Minibinder design against the tRNA methylthiotransferase MiaB

Target, bacterial MiaB: MRRNYDTSFYRNLINKIIAAVEDVAIGIDVMVGFPGEGTNEFNNTVRFLESLPVAYIHIFPYSERPNTAAANIHPKINVKTKKERALFLKKINELKRMQFARRFLGKELFVLVENTKDKKTRLLKGVSQNYLPVLLENCDQSFVNKIVAVRVQKLEEGKLYGKIVS

Starting binder, 68 residues: EVFQLHIFPGSSSFPPHPPSSVKVKIKSPFVPRGVTITVEGDDDEDSDELVDAIVKAIKAAIEELRKR

The two are predicted to dock like this:
């Protein structure tokens, strides 16, 4: 009950934002381990997040404040359960980020070239306007701090690869 | 023209009623500062009216960011 009303509002909002703004990366904060979060409530949260067309979620554990009346209203969630739930939602976040990145395969993005290289591939890193990280296959140091058009070539091991097209 | 948009659910967003306010932060690494908007609903406003107000505010914020 608690999640169903909120989910309808945020689903409607997010769908309308997507219709109004092209290629936006939408994220939302999600609290985990709040007092009164039982197994059913957590499972409802998981189903809601899985269906939500967001690019990412930010998961934060509930932190009890001293001397608040709210701290005495519901049973505390033990630390192990809170950690397990946060880790489960982090896996959902990884899937959301990958699904969002796949939408850009074969498309062009504007990318700000950073002055750092990926340790594994030694490729220069970049970040798109919607904060997608991209490894740049045909890029040298002369492009650092410039915004370039990049065609997204592939997604491998959770990483986007692209080539500068200008 | 392409941005990251982050939604911060209002304090009442987890009760069964529509939230009393919604905060949204819009940013891009290409623009020096983002825009934060807070849209408050009236007690009499239904959820569709609040959603439309939020979308209108987001579009206005994006237009402002494009001018920078």
């Amino acid at each position: 009950m608690r999640r169903n009303y909120d989910t309808s509002f945020y689903r409607n909002l997010i769908n309308k934002i997507i219709a109004a703004v092209e290629d936006v990366a939408i994220g939302i904060d999600v609290m985990v381990g709040f007092p009164g979060e039982g197994t059913n409530e957590f499972n409802n949260t998981v189903r809601f997040l899985e269906s939500l067309p967001v690019a990412y979620i930010h998961i934060f554990p509930y932190s009890e404040r001293p001397n608040t009346a709210a701290a005495n209203i519901h049973p505390k969630i033990n630390v192990k359960t809170k950690k397990e739930r946060a880790l489960f939602l982090k896996k959902i976040n990884e899937l959301k980020r990958m699904q969002f990145a796949r939408r850009f395969l074969g498309k062009e993005l504007f990318v700000l070239v950073e002055n750092t290289k990926d340790k594994k591939t030694r490729l220069l890193k970049g970040v798109s306007q919607n904060y997608l990280p991209v490894l740049l296959e045909n890029c040298d140091q002369s492009f650092v701090n410039k915004i370039v058009a990049v065609r997204v070539q592939k997604l491998e091991e959770g990483k986007l690869y692209g080539k500068i097209v200008s | 023209e392409v941005f990251q948009l982050h939604i911060f659910p209002g304090s009442s967003s987890f009760p069964p009623h529509p939230p009393s306010s919604v905060k949204v932060k819009i940013k891009s690494p290409f623009v020096p500062r983002g825009v934060t908007i807070t849209v408050e609903g009236d007690d009499d406003e239904d959820s569709d009216e609040l959603v439309d107000a939020i979308v209108k505010a987001i579009k206005a914020a994006i237009e402002e960011l494009r001018k920078r």

Below, names such as Y10 denote target residues, while binder residues go by position. The binder's first strand paired with the target's backbone at A25, G27 and D29. Its helix lay against target helix residues from F9 to A20, and its loop at positions 28 to 30 reached a patch around L112, Q129 and Y131. All complexes here were modeled, and all binding outcomes are predictions, not measurements. Each candidate was built on the baseline, the best design so far.

1. K to R at position 27, P to L at position 29 and L to A at position 50 ranked level with the baseline, which was kept. Arginine rested on Y131 as lysine had, and alanine still reached F9. Leucine at 29 kept Q129 but gave up V127 and Y131, at no apparent net cost.

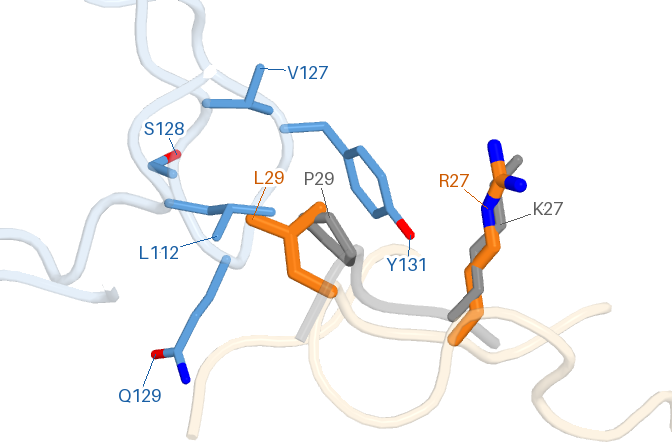
Mutations P to L at 29 and K to R at 27 near target V127, Q129 and Y131, with old side chains gray, new ones orange and target residues blue. Only one of the repeated predictions is pictured each time, with dashes for its possible hydrogen bonds; the discussion ignores those that don't recur across predictions.

2. I to M at position 7 with D to N at position 52 was predicted to weaken binding. Isoleucine had nestled among Y10, I14, I26 and I28; methionine reached only L13 and lost the backbone hydrogen bond to D29. On the helix, the salt bridge to K16 became a neutral hydrogen bond. Either loss could have mattered.

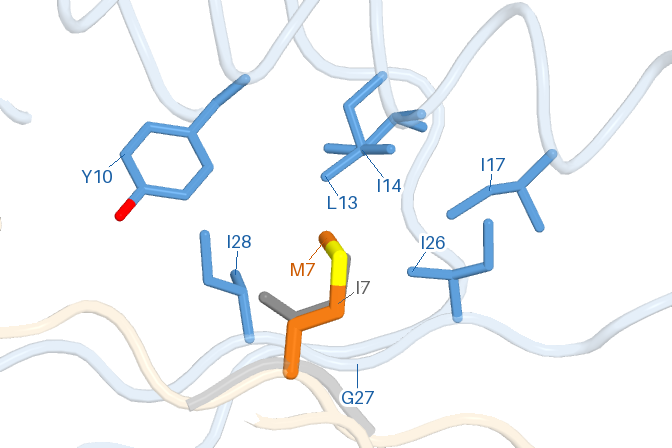
I to M at 7, with target Y10, L13, I14 and I28.

3. P to M at position 18, S to G at position 28 and F to L at position 30 ranked far worse. The binder shifted, and position 18 slipped from Y5. The hydrogen bond from position 28 to Q129 vanished, as did the contacts of position 30 with the F110, L112 and I147 patch. No single mutation could be blamed.

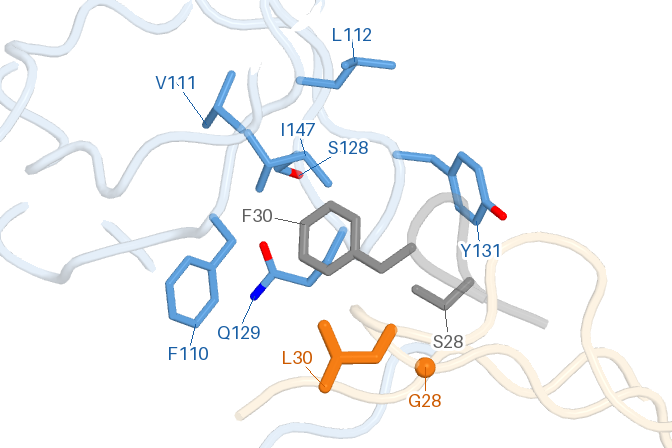
F to L at 30 and S to G at 28, with target F110, L112 and Q129.

4. V to F at position 2, L to F at position 5 and F to L at position 30 were computed to be unfavorable. Position 2 lost D23 and N130, and position 30 lost V111 and S128. The ring at 5 added V21 and I26, but this broader hydrophobic contact did not yield a better design.

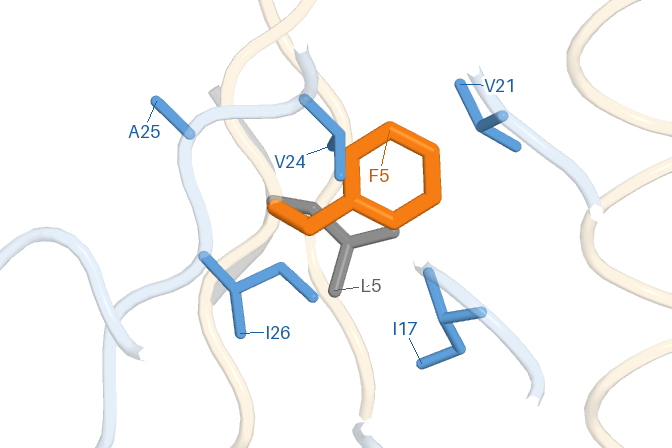
L to F at 5, with target I17, V21, V24 and I26.

5. F to V at position 8, F to N at position 30 and I to T at position 54 left predicted binding essentially unchanged. Threonine still met L13, but valine hardly reached D29 and asparagine left the hydrophobic patch entirely. The ring at 30 thus seemed dispensable here, despite its broad footprint.

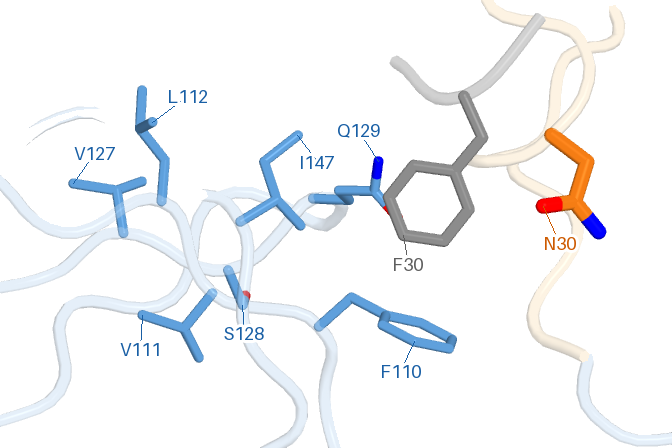
F to N at 30, with target F110, L112 and I147.

6. L to V at position 5, H to K at position 17 and V to I at position 35 were predicted to boost binding and entered the baseline. Valine, a good strand former, lost I17 but kept V24 and both backbone bonds. Position 17 only grazed the target, and 35 made no lasting contact. The gain may have been indirect, since loop positions 13, 15 and 19 newly met F34, T45 and Y10, respectively.

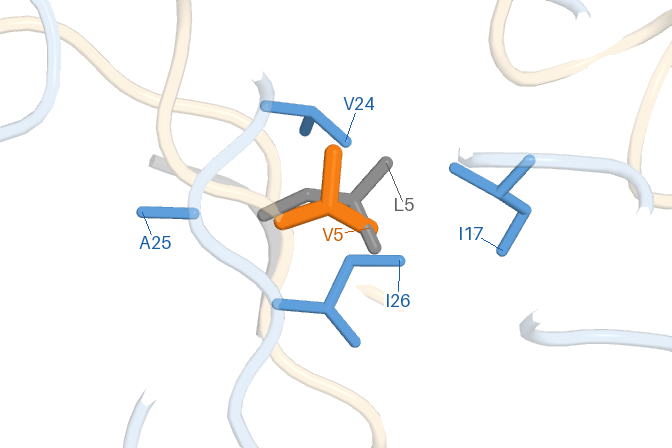
L to V at 5, with target I17 and V24.

7. F to M at both position 8 and position 14 ranked worse. Methionine at 8 kept D29. At 14, phenylalanine had sat against D29, V30, F34, T45 and F48, whereas methionine left that largely hydrophobic site and lost the backbone bond to T45. Position 15 came away too, suggesting that the ring had helped seat this loop.

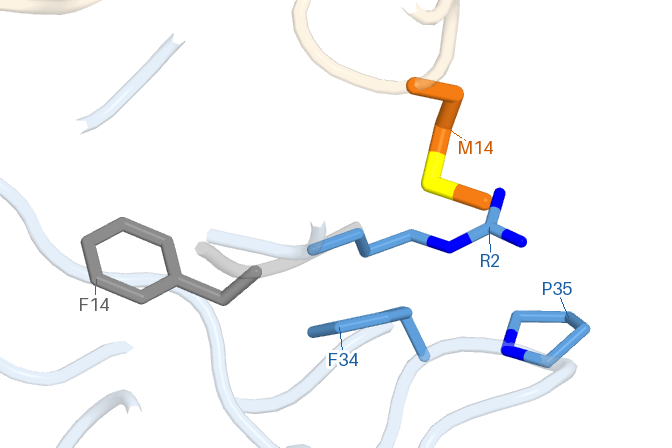
F to M at 14, with target R2, F34 and P35 and the old binder laid onto the new pose.

8. I to M at position 7, P to L at position 18 and P to M at position 19 gave what was expected to be a weaker binder. Methionine at 7 kept both backbone bonds this time but again traded Y10 for L13. Position 18 left Y5, D6 and F9, and position 19 swapped F9 for Y5. Removing two rigid prolines may also have loosened the loop.

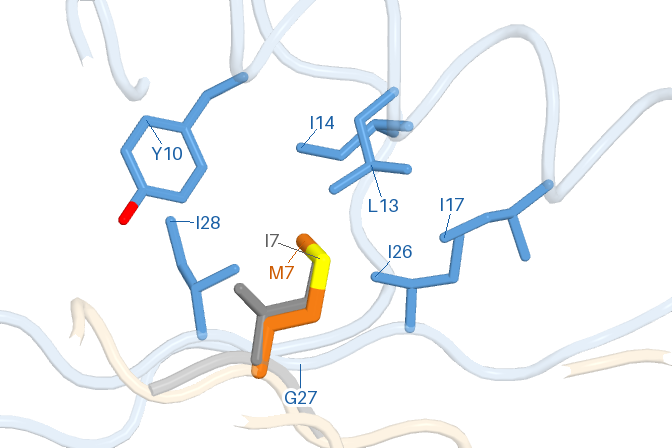
I to M at 7, with target Y10, L13, I14 and I28.

9. H to F at position 6, I to V at position 7 and F to W at position 14 were predicted to diminish binding sharply. Histidine had hydrogen-bonded to D29 and Y56, which a phenyl ring cannot do. Valine kept only Y10 and lost both backbone bonds, while tryptophan found no stable contact. The strand and the following loop had both lost much of their hold.

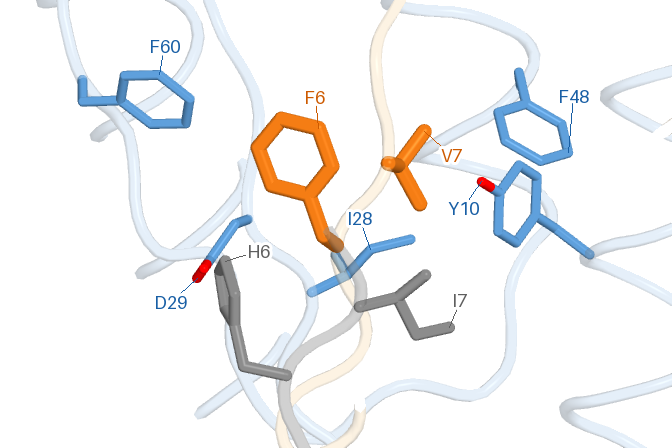
I to V at 7 and H to F at 6, with target Y10, I28 and D29 and the old binder laid onto the new pose.

10. I to V at position 7, K to Y at position 17 and D to Q at position 48 ranked worse. Position 17 stayed peripheral, and glutamine preserved the hydrogen bond to N12. Valine kept the strand pairing but, one carbon shorter, no longer reached I14 or I28, a plausible cause. Position 14 also lost F34 and F48.

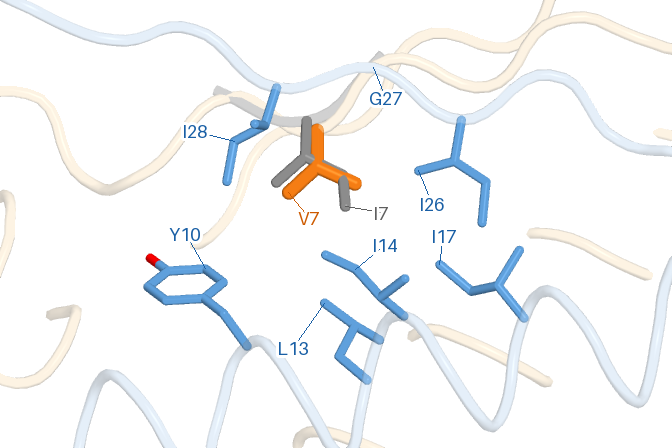
I to V at 7, with target Y10, I14 and I28.

11. P to L at position 18 with S to A at position 47 made no real difference to the ranking, and the baseline stood. Leucine kept F9 while releasing Y5 and D6, and alanine only brushed F9. These outlying contacts apparently contributed little.

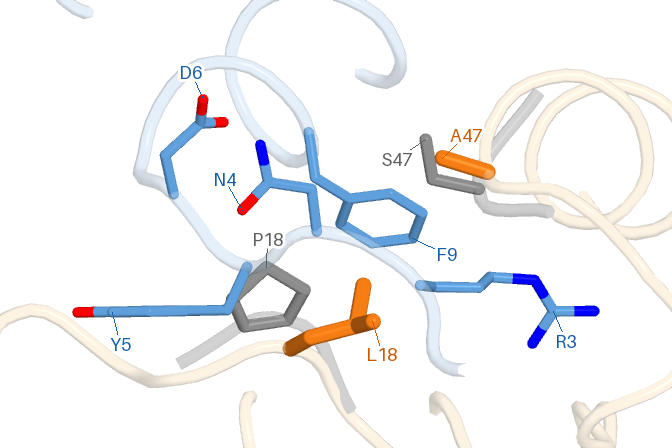
P to L at 18 and S to A at 47, with target Y5, D6 and F9.

12. P to D at position 16 and S to G at position 28 were computed to be about neutral and were not kept. Aspartate left the Y10 and F48 rings, poor partners for a charge. Glycine exchanged the hydrogen bond to Q129 for a backbone bond to Y131. The contacts did not explain why the lost packing cost so little.

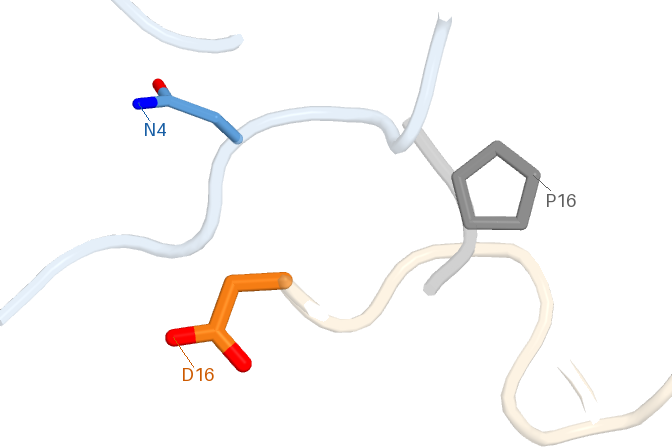
P to D at 16, with target N4 and the old binder laid onto the new pose.

13. V to K at position 2 with S to N at position 28 was predicted to strengthen binding, and both were carried forward. Lysine retained valine's contacts, reached L109 and formed a salt bridge with the acidic D23, a likely source of the gain. Asparagine lay against Q129 without serine's hydrogen bond. Meanwhile, the loop around position 14 drifted from V30 and F34.

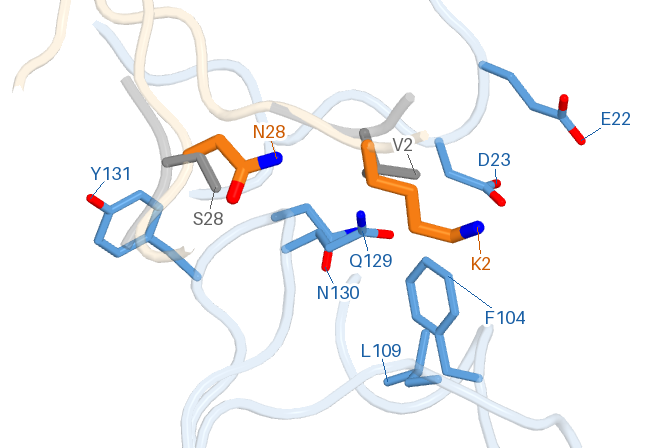
V to K at 2 and S to N at 28, with target D23, L109 and Q129.

14. F to K at position 14 and L to I at position 50 ranked about even with the baseline, which remained. In this baseline the ring at 14 only skimmed H74, so lysine, itself without firm contacts, probably had little to lose. Isoleucine met F9 as leucine had.

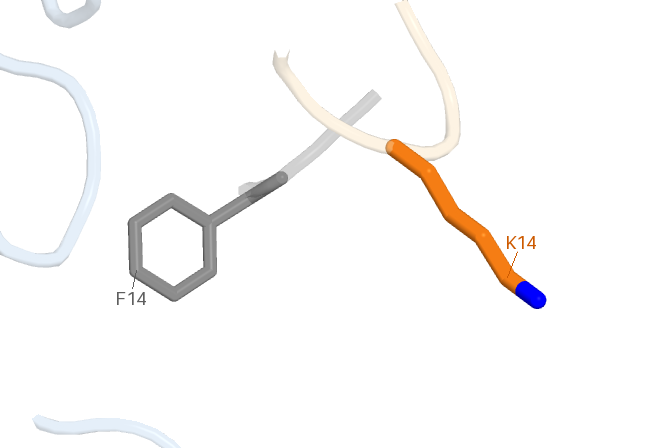
F to K at 14, with the old binder laid onto the new pose and no target residue close enough to draw.

15. K to H at position 27, D to E at position 52 and I to P at position 54 were computed to be strongly unfavorable. Histidine added a hydrogen bond to Y131, and glutamate kept the K16 salt bridge. Proline, however, nearly lost L13, and position 7 lost its backbone bond to D29. Threonine had been tolerated at 54, so proline's tendency to break helices was the likeliest cause.

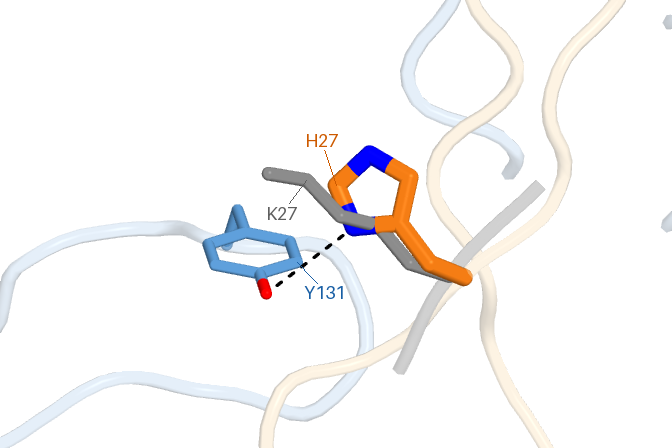
K to H at 27, with target Y131.

16. V to L at position 22, V to N at position 55 and I to V at position 62 ranked far worse. The original side chains had touched F9, K16 and V21, respectively. The new complex could not be modeled reliably, so its contacts offered no explanation, though a polar asparagine may have disturbed the helix's hydrophobic face.

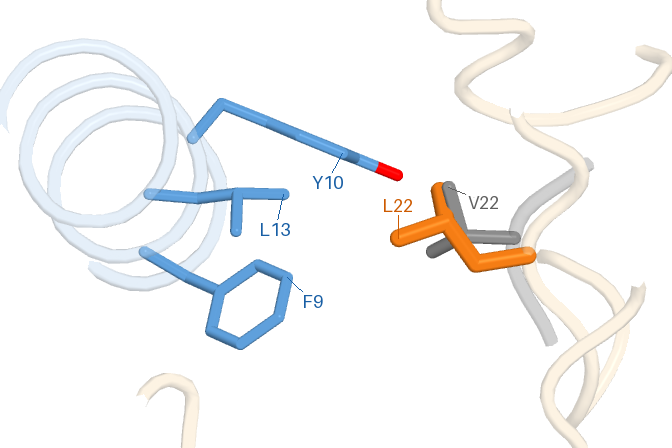
V to L at 22, with target F9, Y10 and L13.

17. With F to R at position 3, F to T at position 14 and P to V at position 16, the design was expected to be a much weaker binder. Positions 14 and 16 had little contact before or after. Arginine lost the backbone bond to A25, and the neighboring lysine left L109, Q129 and N130, suggesting that this end of the strand had frayed.

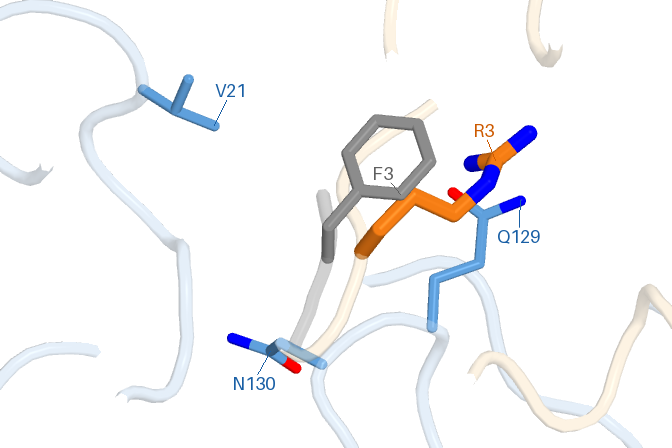
F to R at 3, with target V21, Q129 and N130.

18. E to D at position 1, I to R at position 7 and V to I at position 22 were predicted to weaken binding greatly. Position 22 kept F9, but arginine abandoned the hydrophobic pocket and both backbone bonds, probably because a charge could not be buried there. The binder shifted, with position 1 now pairing with A25 and position 2 losing its D23 salt bridge.

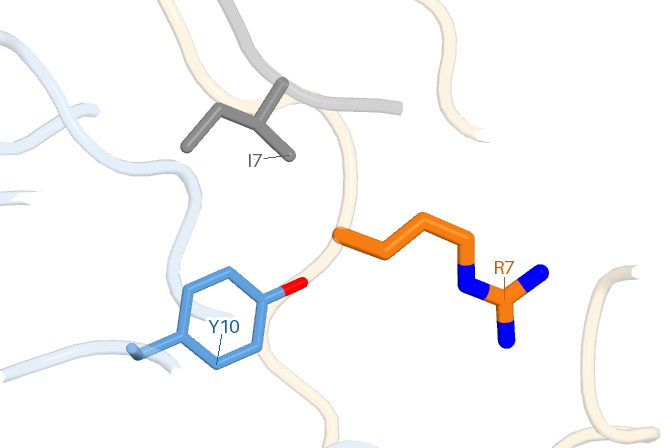
I to R at 7, with target Y10 and the old binder laid onto the new pose.

19. F to W at position 3, L to F at position 50 and K to L at position 59 ranked better and joined the baseline. Tryptophan kept the A25 backbone bond and reached V21, phenylalanine lay against the F9 ring, and leucine settled on A20, which lysine had only grazed. Position 14 also returned to V30 and T45. The added hydrophobic packing probably helped, though no mutation was tested alone.

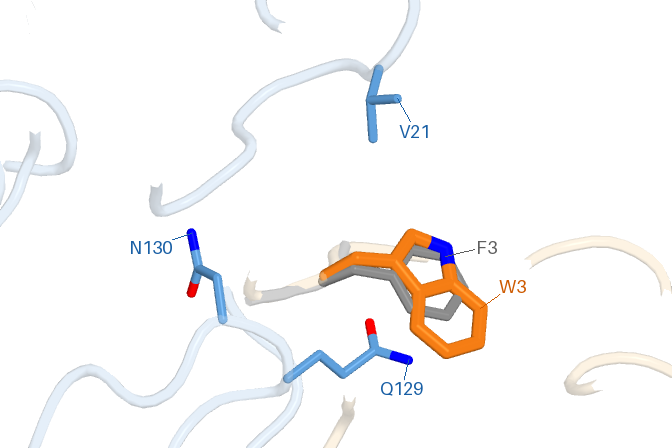
F to W at 3, with target V21, Q129 and N130.

Candidate 19 was the best design, combining the mutations of candidates 6, 13 and 19. It ranked far better than the start, and its interface was modeled with confidence.

Final binder: EKWQVHIFPGSSSFPPKPPSSVKVKIKNPFVPRGITITVEGDDDEDSDEFVDAIVKAILAAIEELRKR

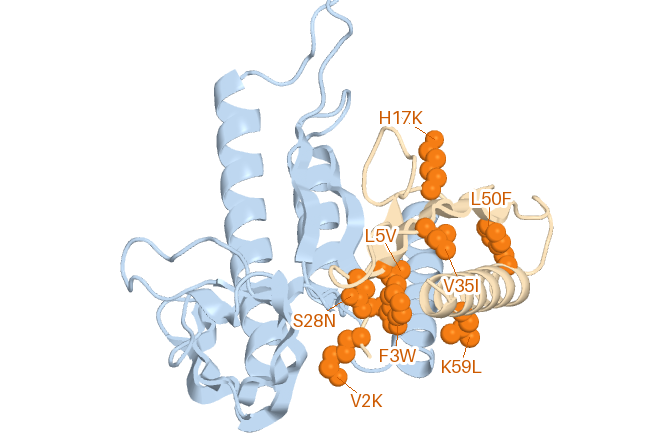
The final complex, with the target pale blue, the binder pale orange and side chains that differ from the start as orange spheres.

The predictions favored an intact binder strand paired with target A25, G27 and D29. Isoleucine at position 7 suited the pocket of Y10, I14 and I28, and every candidate replacing it ranked worse, though always with other mutations present. The best design also had a positive charge at 2 beside D23, a large aromatic at 3 against V21, valine at 5, and histidine at 6 bonding to D29 and Y56.

Elsewhere, the models favored hydrophobic side chains at 50, 51, 55, 58, 59 and 62 along the target surface from F9 to V21, with an acid at 52 facing K16. Phenylalanine at 14 seemed useful when its loop was seated against V30 and F48, while positions 18, 28, 30 and 47 could vary in some combinations. The predictions argued against arginine at 3 or 7, the loss of hydrogen bonding at 6, and proline within the helix.